Researcher: The target is an Hsp20/alpha crystallin family protein from Deinococci: MDIERFGTTADLDELIAIRDRIDALSTRDVAADASRPRADLLDLGSALQLRMEVPGVTQEDLELALQGQDLLVAGIRETIEEGITAVFSERPNGPFHRVVRLPTEVDRTAVTAHLREGVLVVHMPKPRRAAGA

The starting design is a 66-residue minibinder: MEKIKKILEKIVNSVKDKDQFFIFKIYLKKLMRKFKKDKKYLKRYIRKHLDDLEKKFGFSKIDIKQ

The two are predicted to dock like this:
Amino acid sequence: MDIERFGTTADLDELIAIRDRIDALSTRDVAADASRPRADLLDLGSALQLRMEVPGVTQEDLELALQGQDLLVAGIRETIEEGITAVFSERPNGPFHRVVRLPTEVDRTAVTAHLREGVLVVHMPKPRRAAGA
Amino acid sequence: MEKIKKILEKIVNSVKDKDQFFIFKIYLKKLMRKFKKDKKYLKRYIRKHLDDLEKKFGFSKIDIKQ
Repeated sequence: MDIERFGTTADLDELIAIRDRIDALSTRDVAADASRPRADLLDLGSALQLRMEVPGVTQEDLELALQGQDLLVAGIRETIEEGITAVFSERPNGPFHRVVRLPTEVDRTAVTAHLREGVLVVHMPKPRRAAGA
Repeated sequence: MEKIKKILEKIVNSVKDKDQFFIFKIYLKKLMRKFKKDKKYLKRYIRKHLDDLEKKFGFSKIDIKQ
């Protein structure tokens, strides 16, 4: 039964569902996502540092990127396993994203990120500059 | 196969902003982790389109360490 079949019905259904989730994000709730992770952006002098709360989110379900002076963080929270009934559920669930405008430029080649105890830490050294004078 | 390729191309061409792209990427990665090895061609095809979108948007990806 597991023939080399590109585009089985199950795979097609999942891809369509992904498209529908993406379309729903675009059309309904770009700015009002109350589930956006809380964060601090710190200026350490020689570096900027983002500290963002993402409890329960794994590295596989996070994406980080820089585009210009925008730090982009996106992820998916899956808080309750399939087949479990919640008596109540208040934790944010589903896709989230946050765009963080950086107030200074950073050295993209030196950026590091760690996920520890539900906190994403992104360390962004500022460019080393030869003294202009 | 052709149906999935067409749908994927349509979705890829409709991605207009960076937030959509990253959410799409995460969901696609989750889907690809479910693929059996007999879907090797489809995995390559999806990865090619993701790489093309990353180039189109000019992203510098940041790897996360634990």

Where do they meet?

Modeller: The binder's first two helices lie against a helical stretch of the target, including L12, L15, I18 and I22. The second also crosses the target's strands, near acidic D61 and E63, while the binder's tail pairs with the strand carrying L64 and L66. All structures and binding effects here are inferred by computation, not observed.

Researcher: The first candidate is I7L/S60F. Binder I7 touches target L12, and S60 hydrogen-bonds to R108 and pairs its backbone with L66. What happens?

Modeller: Predicted binding is stronger, making this the running best. L7 additionally reaches target L15, while F60 keeps the backbone pairing and lies against R108 and T109. Either could help by burying more surface.

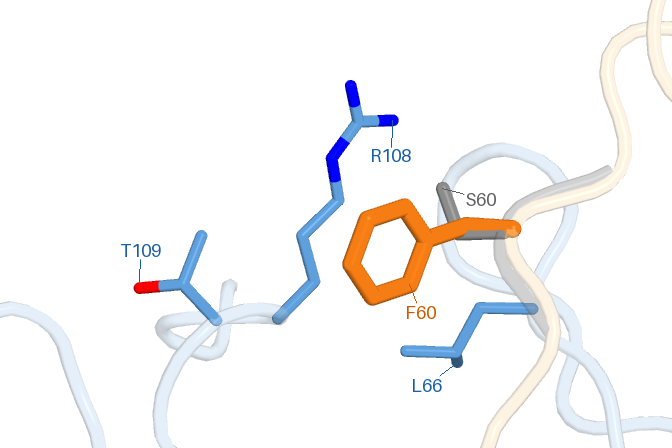
S60F beside target L66, R108 and T109, with the old side chain gray, the new one orange and target residues blue. Throughout, dashed lines are the polar contacts of just the one model drawn; the text counts only contacts that most of the models share.

Researcher: What about M1I/K25Y? Binder M1 contacts target E4, and K25 forms a salt bridge with E63.

Modeller: The pair is predicted to impair binding and is set aside. I1 shifts to target R5; Y25 still touches E63 but cannot pair with its charge. That may be the cost, though binder I23 also loses packing.

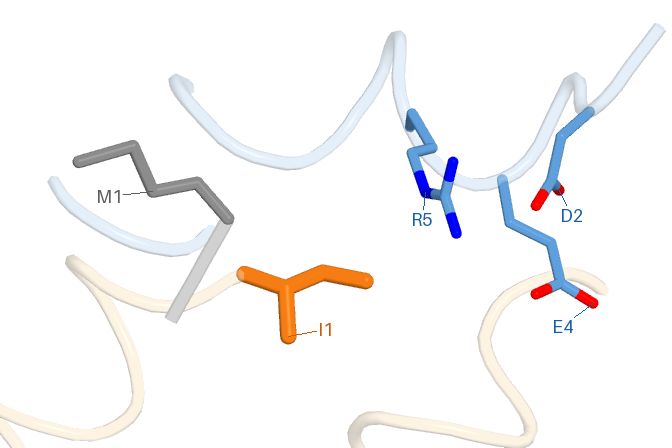
M1I near target D2, E4 and R5.

Researcher: Next is D19I/K30R/K61I. Binder D19 hydrogen-bonds to target H97, K30 bridges to D61 and E78, and K61 to E63.

Modeller: The modelled interaction gets much stronger, and all three mutations enter the running best. I19 rests against target H97, R30 keeps the salt bridges and adds I76, and I61 only grazes the strand. Added nonpolar contact plausibly outweighs the lost polar bonds, but no mutation can be credited alone.

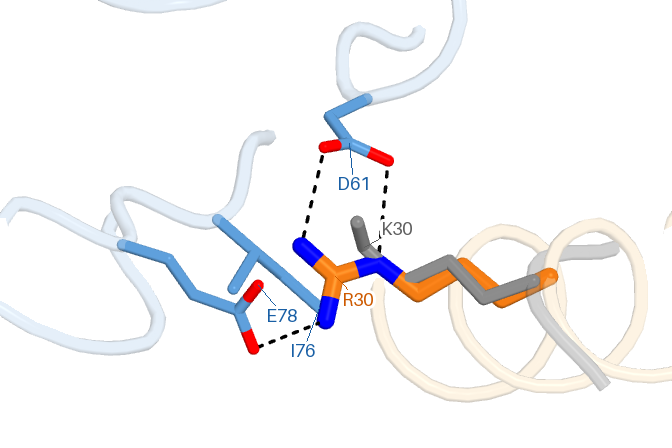
K30R with target D61, I76 and E78.

Researcher: And R30L/F60L? Binder R30 meets target D61, E78 and I76, while F60 covers R108 and T109.

Modeller: Predicted binding is far weaker, so neither is kept. L30 retains only target I76, and L60 loses T109, though its backbone still pairs with L66. Both a nonpolar residue beside acidic groups and the smaller side chain at 60 could contribute.

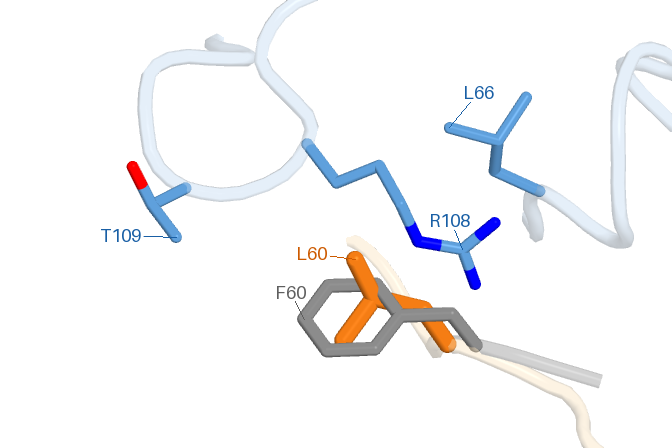
F60L with target L66, R108 and T109.

Researcher: How does K25E/F59Y/Q66L fare? Binder K25 pairs with target E63, F59 sits on A65 and Q67, and Q66 touches Q59.

Modeller: It is predicted to impair binding severely. E25 puts a negative charge beside target E63, Y59 loses A65, and L66 stays on Q59. Repulsion is the likeliest explanation, although it is not isolated.

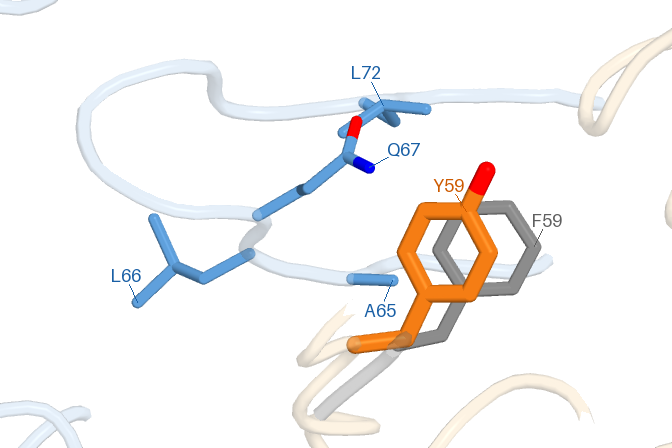
F59Y with target A65, L66, Q67 and L72.

Researcher: Consider Y27M/R30K/D38E. Binder Y27 lies on target I18, R21 and I76; R30 engages D61, E78 and I76; D38 is near the like-charged E4.

Modeller: The modelled interaction gets weaker. M27 keeps the same neighbours and E38 hardly meets the target, while K30 holds only D61. Lysine's shorter reach may matter, as may losing the aromatic ring at 27.

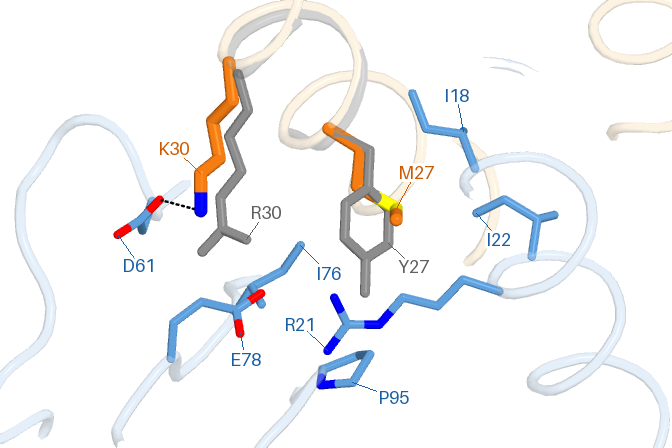
Y27M and R30K among target I18, R21, D61, I76 and E78.

Researcher: What of K18R/Q20I? Binder K18 hydrogen-bonds to target Q67, bridges to D70 and touches L72, while Q20 contacts I22.

Modeller: Together they are predicted to improve binding, and both join the running best. R18 preserves the lysine's contacts, and I20 spreads across target I22, L25 and S26. A branched nonpolar side chain probably suits that largely hydrophobic helix face, though arginine may contribute too.

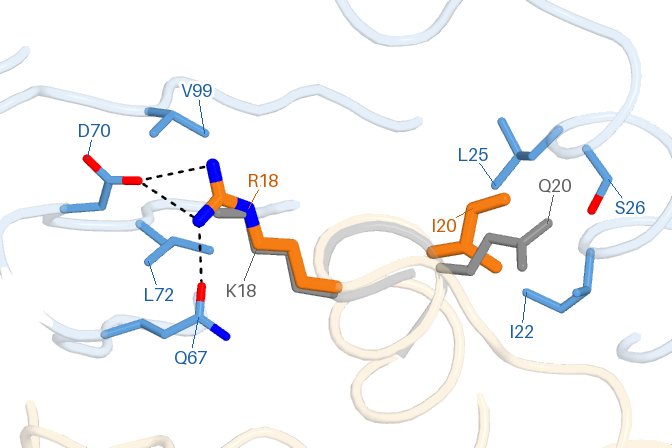
K18R and Q20I with target I22, L25, S26, Q67, D70 and L72.

Researcher: Now F22L/K65P. Binder F22 rests on target E63, A65 and L72, and K65 touches H114 and makes backbone hydrogen bonds with A113 and L115.

Modeller: Predicted binding is stronger, and both carry forward. L22 trades target A65 for A74, while P65 gives up those backbone bonds and makes little contact. The contacts don't explain the gain; leucine may fit better, or proline may stiffen the tail.

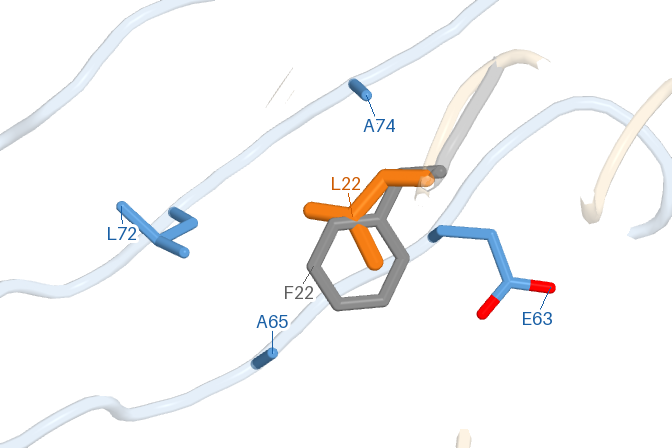
F22L with target E63, A65, L72 and A74.

Researcher: Then I26M/P65F? Binder I26 nestles among target D61, L62, E63, G75 and I76, whereas P65 only brushes Q59 and A113.

Modeller: The modelled interaction weakens, so the running best stands. F65 restores backbone bonds to target A113 and L115, but M26 loses G75. Compact, branched isoleucine may fill this spot better, and those backbone bonds are evidently no guarantee of a gain.

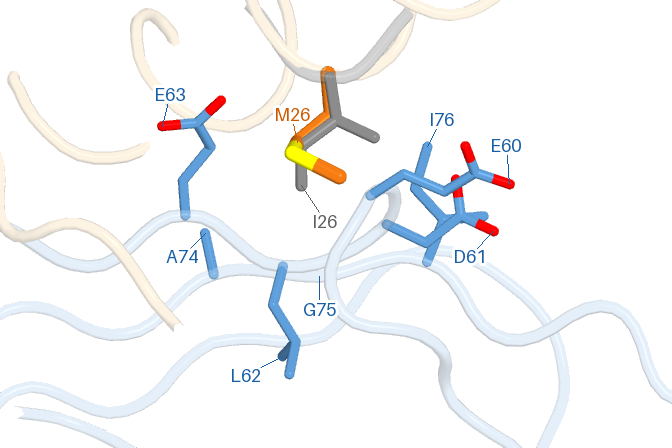
I26M with target D61, L62, E63, G75 and I76.

Researcher: What does L8R/R18F do? Binder L8 touches target L15, and R18 engages Q67, D70 and L72.

Modeller: Predicted binding is much weaker. R8 finds no lasting partner, F18 touches only target A65, and the binder's first helix loses contacts with L12 and L15. The mismatch seems twofold: charge at a hydrophobic patch, and a nonpolar ring where polar partners wait.

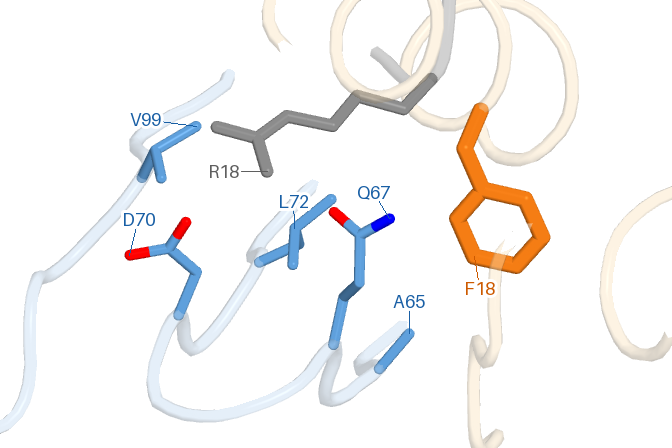
R18F with target A65, Q67, D70 and L72.

Researcher: And L7E/D63N? Binder L7 lies against target L15 and I16, and D63 skims A113.

Modeller: Predicted binding is essentially unchanged, and the running best stays. E7 contacts target L12, L15 and I16 and bridges to R19, while N63 remains peripheral. The salt bridge may offset the cost of placing a charge among nonpolar residues.

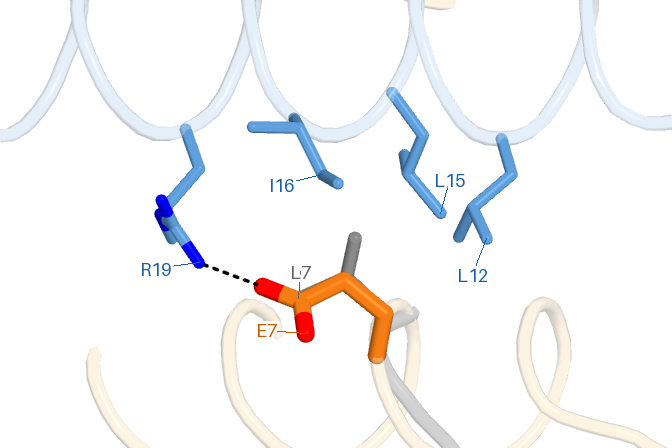
L7E with target L12, L15, I16 and R19.

Researcher: Take I26P/L42V. Binder I26 contacts target D61 through E63, G75 and I76; L42 has no persistent target contact.

Modeller: This candidate is predicted to impair binding sharply. P26 loses target L62 and G75, and binder L22 slips off E63 and A74. Proline lacks the amide hydrogen a helix needs, so it probably distorts the second helix. V42 stays off the target but could affect the fold.

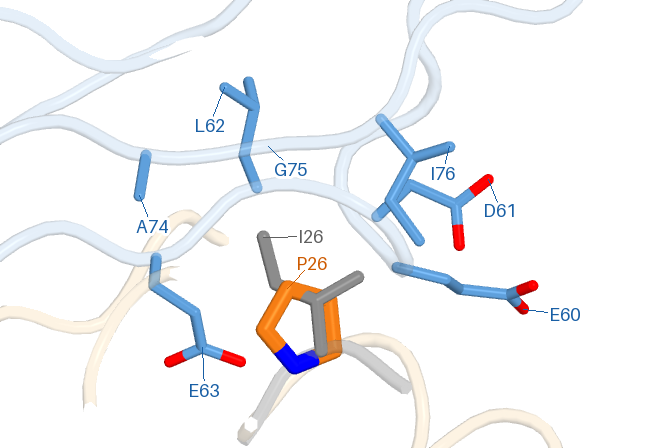
I26P with target D61, L62, E63, G75 and I76.

Researcher: How about R30Y/I64V? Binder R30 bridges to target D61 and E78 beside I76, and I64 sits among Q59, L62, L64 and H114.

Modeller: The modelled interaction gets far weaker. Y30 leaves the acids for target G94 and P95 while keeping I76, and the shorter V64 loses Q59. Lost charge pairing and looser tail packing are both plausible causes.

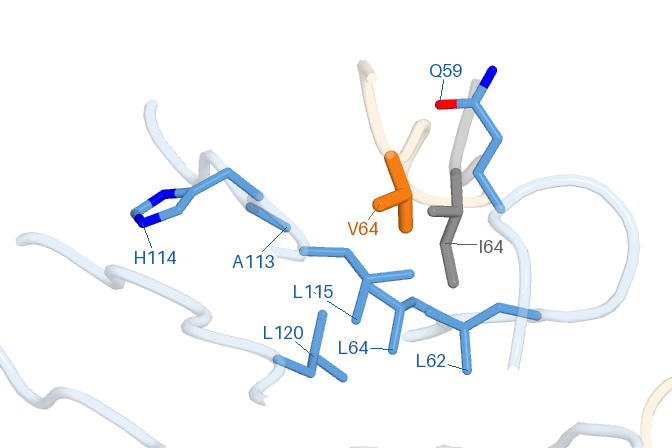
I64V with target Q59, L62, L64 and H114.

Researcher: Next comes F24Y/K29E. Binder F24 covers target I18 and I22, and K29 pairs with E63.

Modeller: Predicted binding is weaker. Y24 keeps the same partners, whereas E29 faces target E63 with a like charge. As with K25E, repulsion is a reasonable inference, though the added hydroxyl at 24 could also cost something.

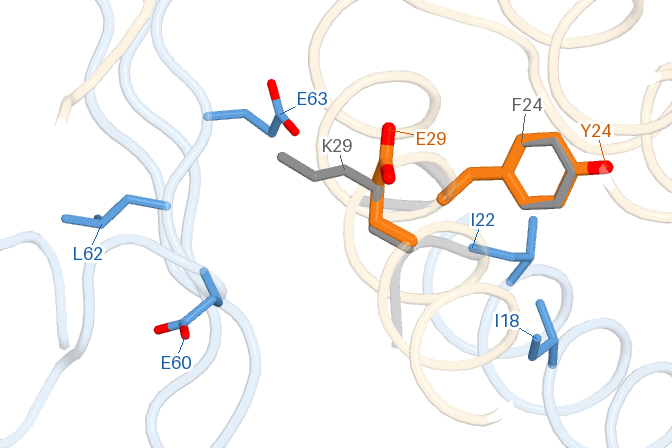
F24Y and K29E with target I18, I22 and E63.

Researcher: What about L7F/I20L/K25F? Binder L7 touches target L15 and I16, I20 touches I22 and S26, and K25 bridges to E63.

Modeller: They are predicted to impair binding greatly. F7 adds target L12 and R19, but binder L8 and I11 lose L15, suggesting the ring displaces its neighbours. L20 swaps target I22 for L25, and F25 forfeits the salt bridge. Every replacement of K25 has accompanied weaker predicted binding, though never alone.

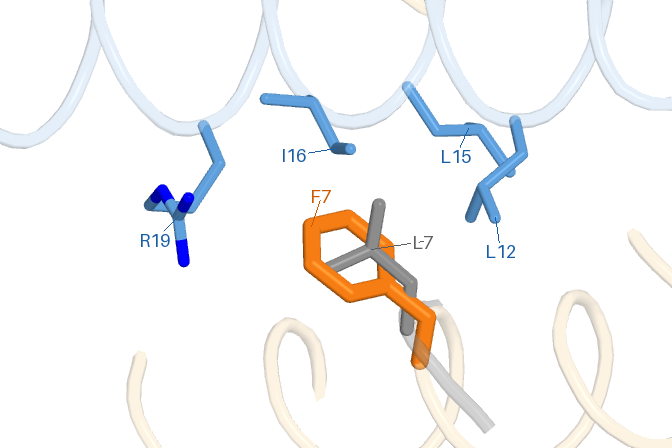
L7F with target L12, L15, I16 and R19.

Researcher: And L31R/F57D? Binder L31 rests on target E14 and I18, and F57 shares a backbone hydrogen bond with Q67.

Modeller: Predicted binding is far weaker. R31 gains a salt bridge to target E14 but loses I18, and binder K34 loses its own bridge to E14. D57 scarcely reaches Q67. The new charge pair seems merely to replace an existing one at the expense of packing, and losing F57 may destabilize the binder.

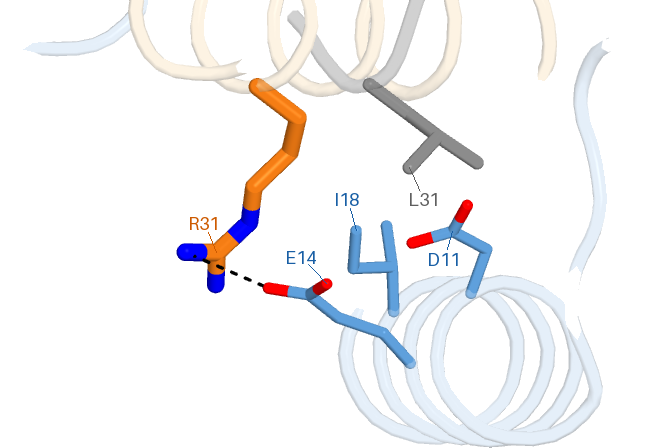
L31R with target D11, E14 and I18.

Researcher: Consider I20S/I62M. Binder I20 contacts target I22 and S26; I62 pairs its backbone with L64 and touches L64, L66 and V111.

Modeller: The modelled interaction becomes much weaker. Small, polar S20 hardly reaches the target helix, while M62 keeps its contacts and adds A65. Lost nonpolar coverage at 20 is the more visible explanation, but methionine could also fit less well.

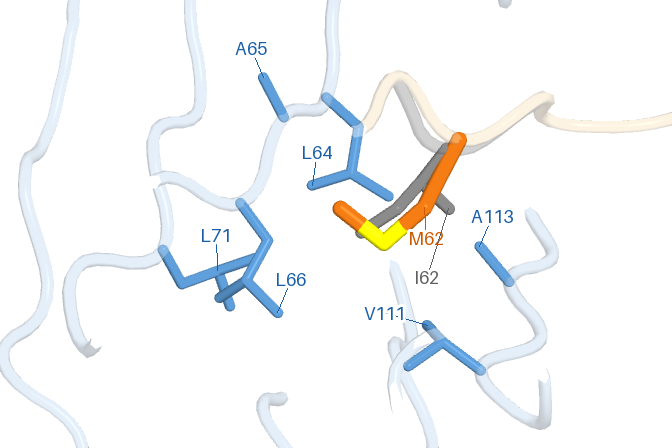
I62M with target L64, A65, L66 and V111.

Researcher: What happens with K29N/R30Q/F35W? Binder K29 bridges to target E63, R30 meets D61, E78 and I76, and F35 grazes D11.

Modeller: Predicted binding stays about level, so the mutations are not adopted. N29 hydrogen-bonds to target E63, Q30 to D61, and W35 to D11, which it also lies against. Neutral donors may substitute for these salt bridges, or tryptophan may compensate for their loss.

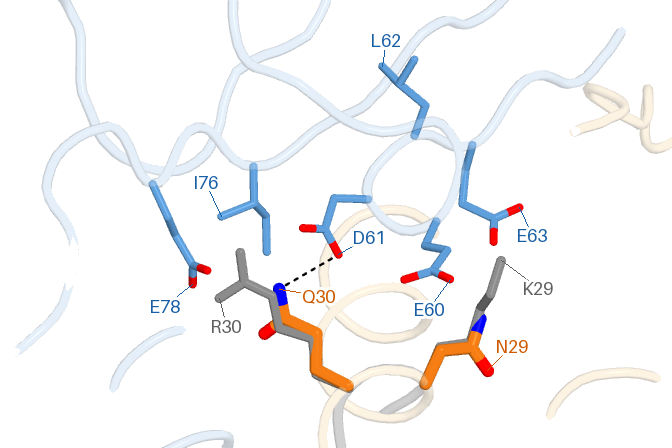
R30Q and K29N with target D61, E63, I76 and E78.

Researcher: And L8F/F24R? Binder L8 contacts target L15, and F24 lies across I18 and I22.

Modeller: The pair is predicted to impair binding. F8 stays on target L15, but R24 loses I18, and binder I20 comes away from I22 and S26. A charged side chain probably suits this hydrophobic face poorly, although the extra bulk at 8 may share the blame.

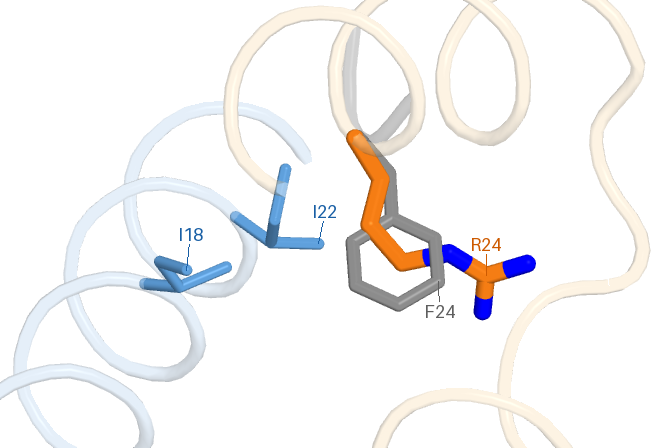
F24R with target I18 and I22.

Researcher: Which design is best overall?

Modeller: The one carrying I7L/K18R/D19I/Q20I/F22L/K30R/S60F/K61I/K65P. Its predicted binding is much stronger than the starting design's, and its interface is modelled with confidence. Its sequence is: MEKIKKLLEKIVNSVKDRIIFLIFKIYLKRLMRKFKKDKKYLKRYIRKHLDDLEKKFGFFIIDIPQ

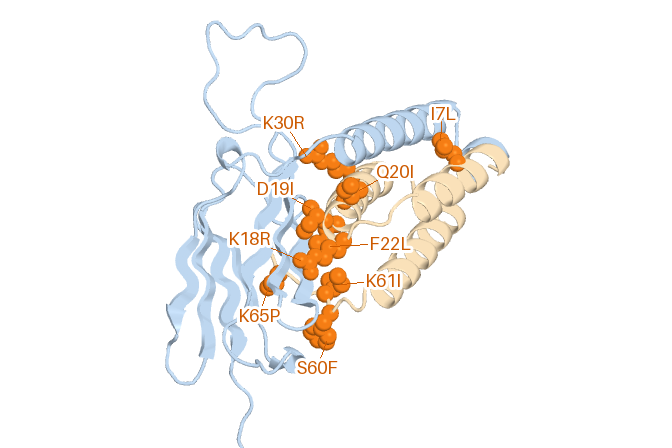
The final complex, with the target pale blue, the binder pale orange and side chains that differ from the start as orange spheres.

Researcher: What does this target want from a binder?

Modeller: With the caution that mutations always come in groups, the predictions favor nonpolar coverage bordered by complementary charge. On the target's helices, they favor leucine at binder 7, 8 and 31, isoleucine at 20, and F24 and Y27, though glutamate at 7 appears tolerated beside target R19. Against the strands, they favor binder I19, L22 and I26, and a tail that pairs its backbone with target L64 and L66 while presenting F59, F60, I62 and I64.

Around target D61, E63, D70 and E78, they favor binder R18, K25, K29 and R30, with neutral amides apparently workable at 29 and 30. They disfavor acids facing target E63, aromatic replacements at binder 18, 25 or 30, arginine at 8, 24 or 31, serine at 20, and proline inside the second helix.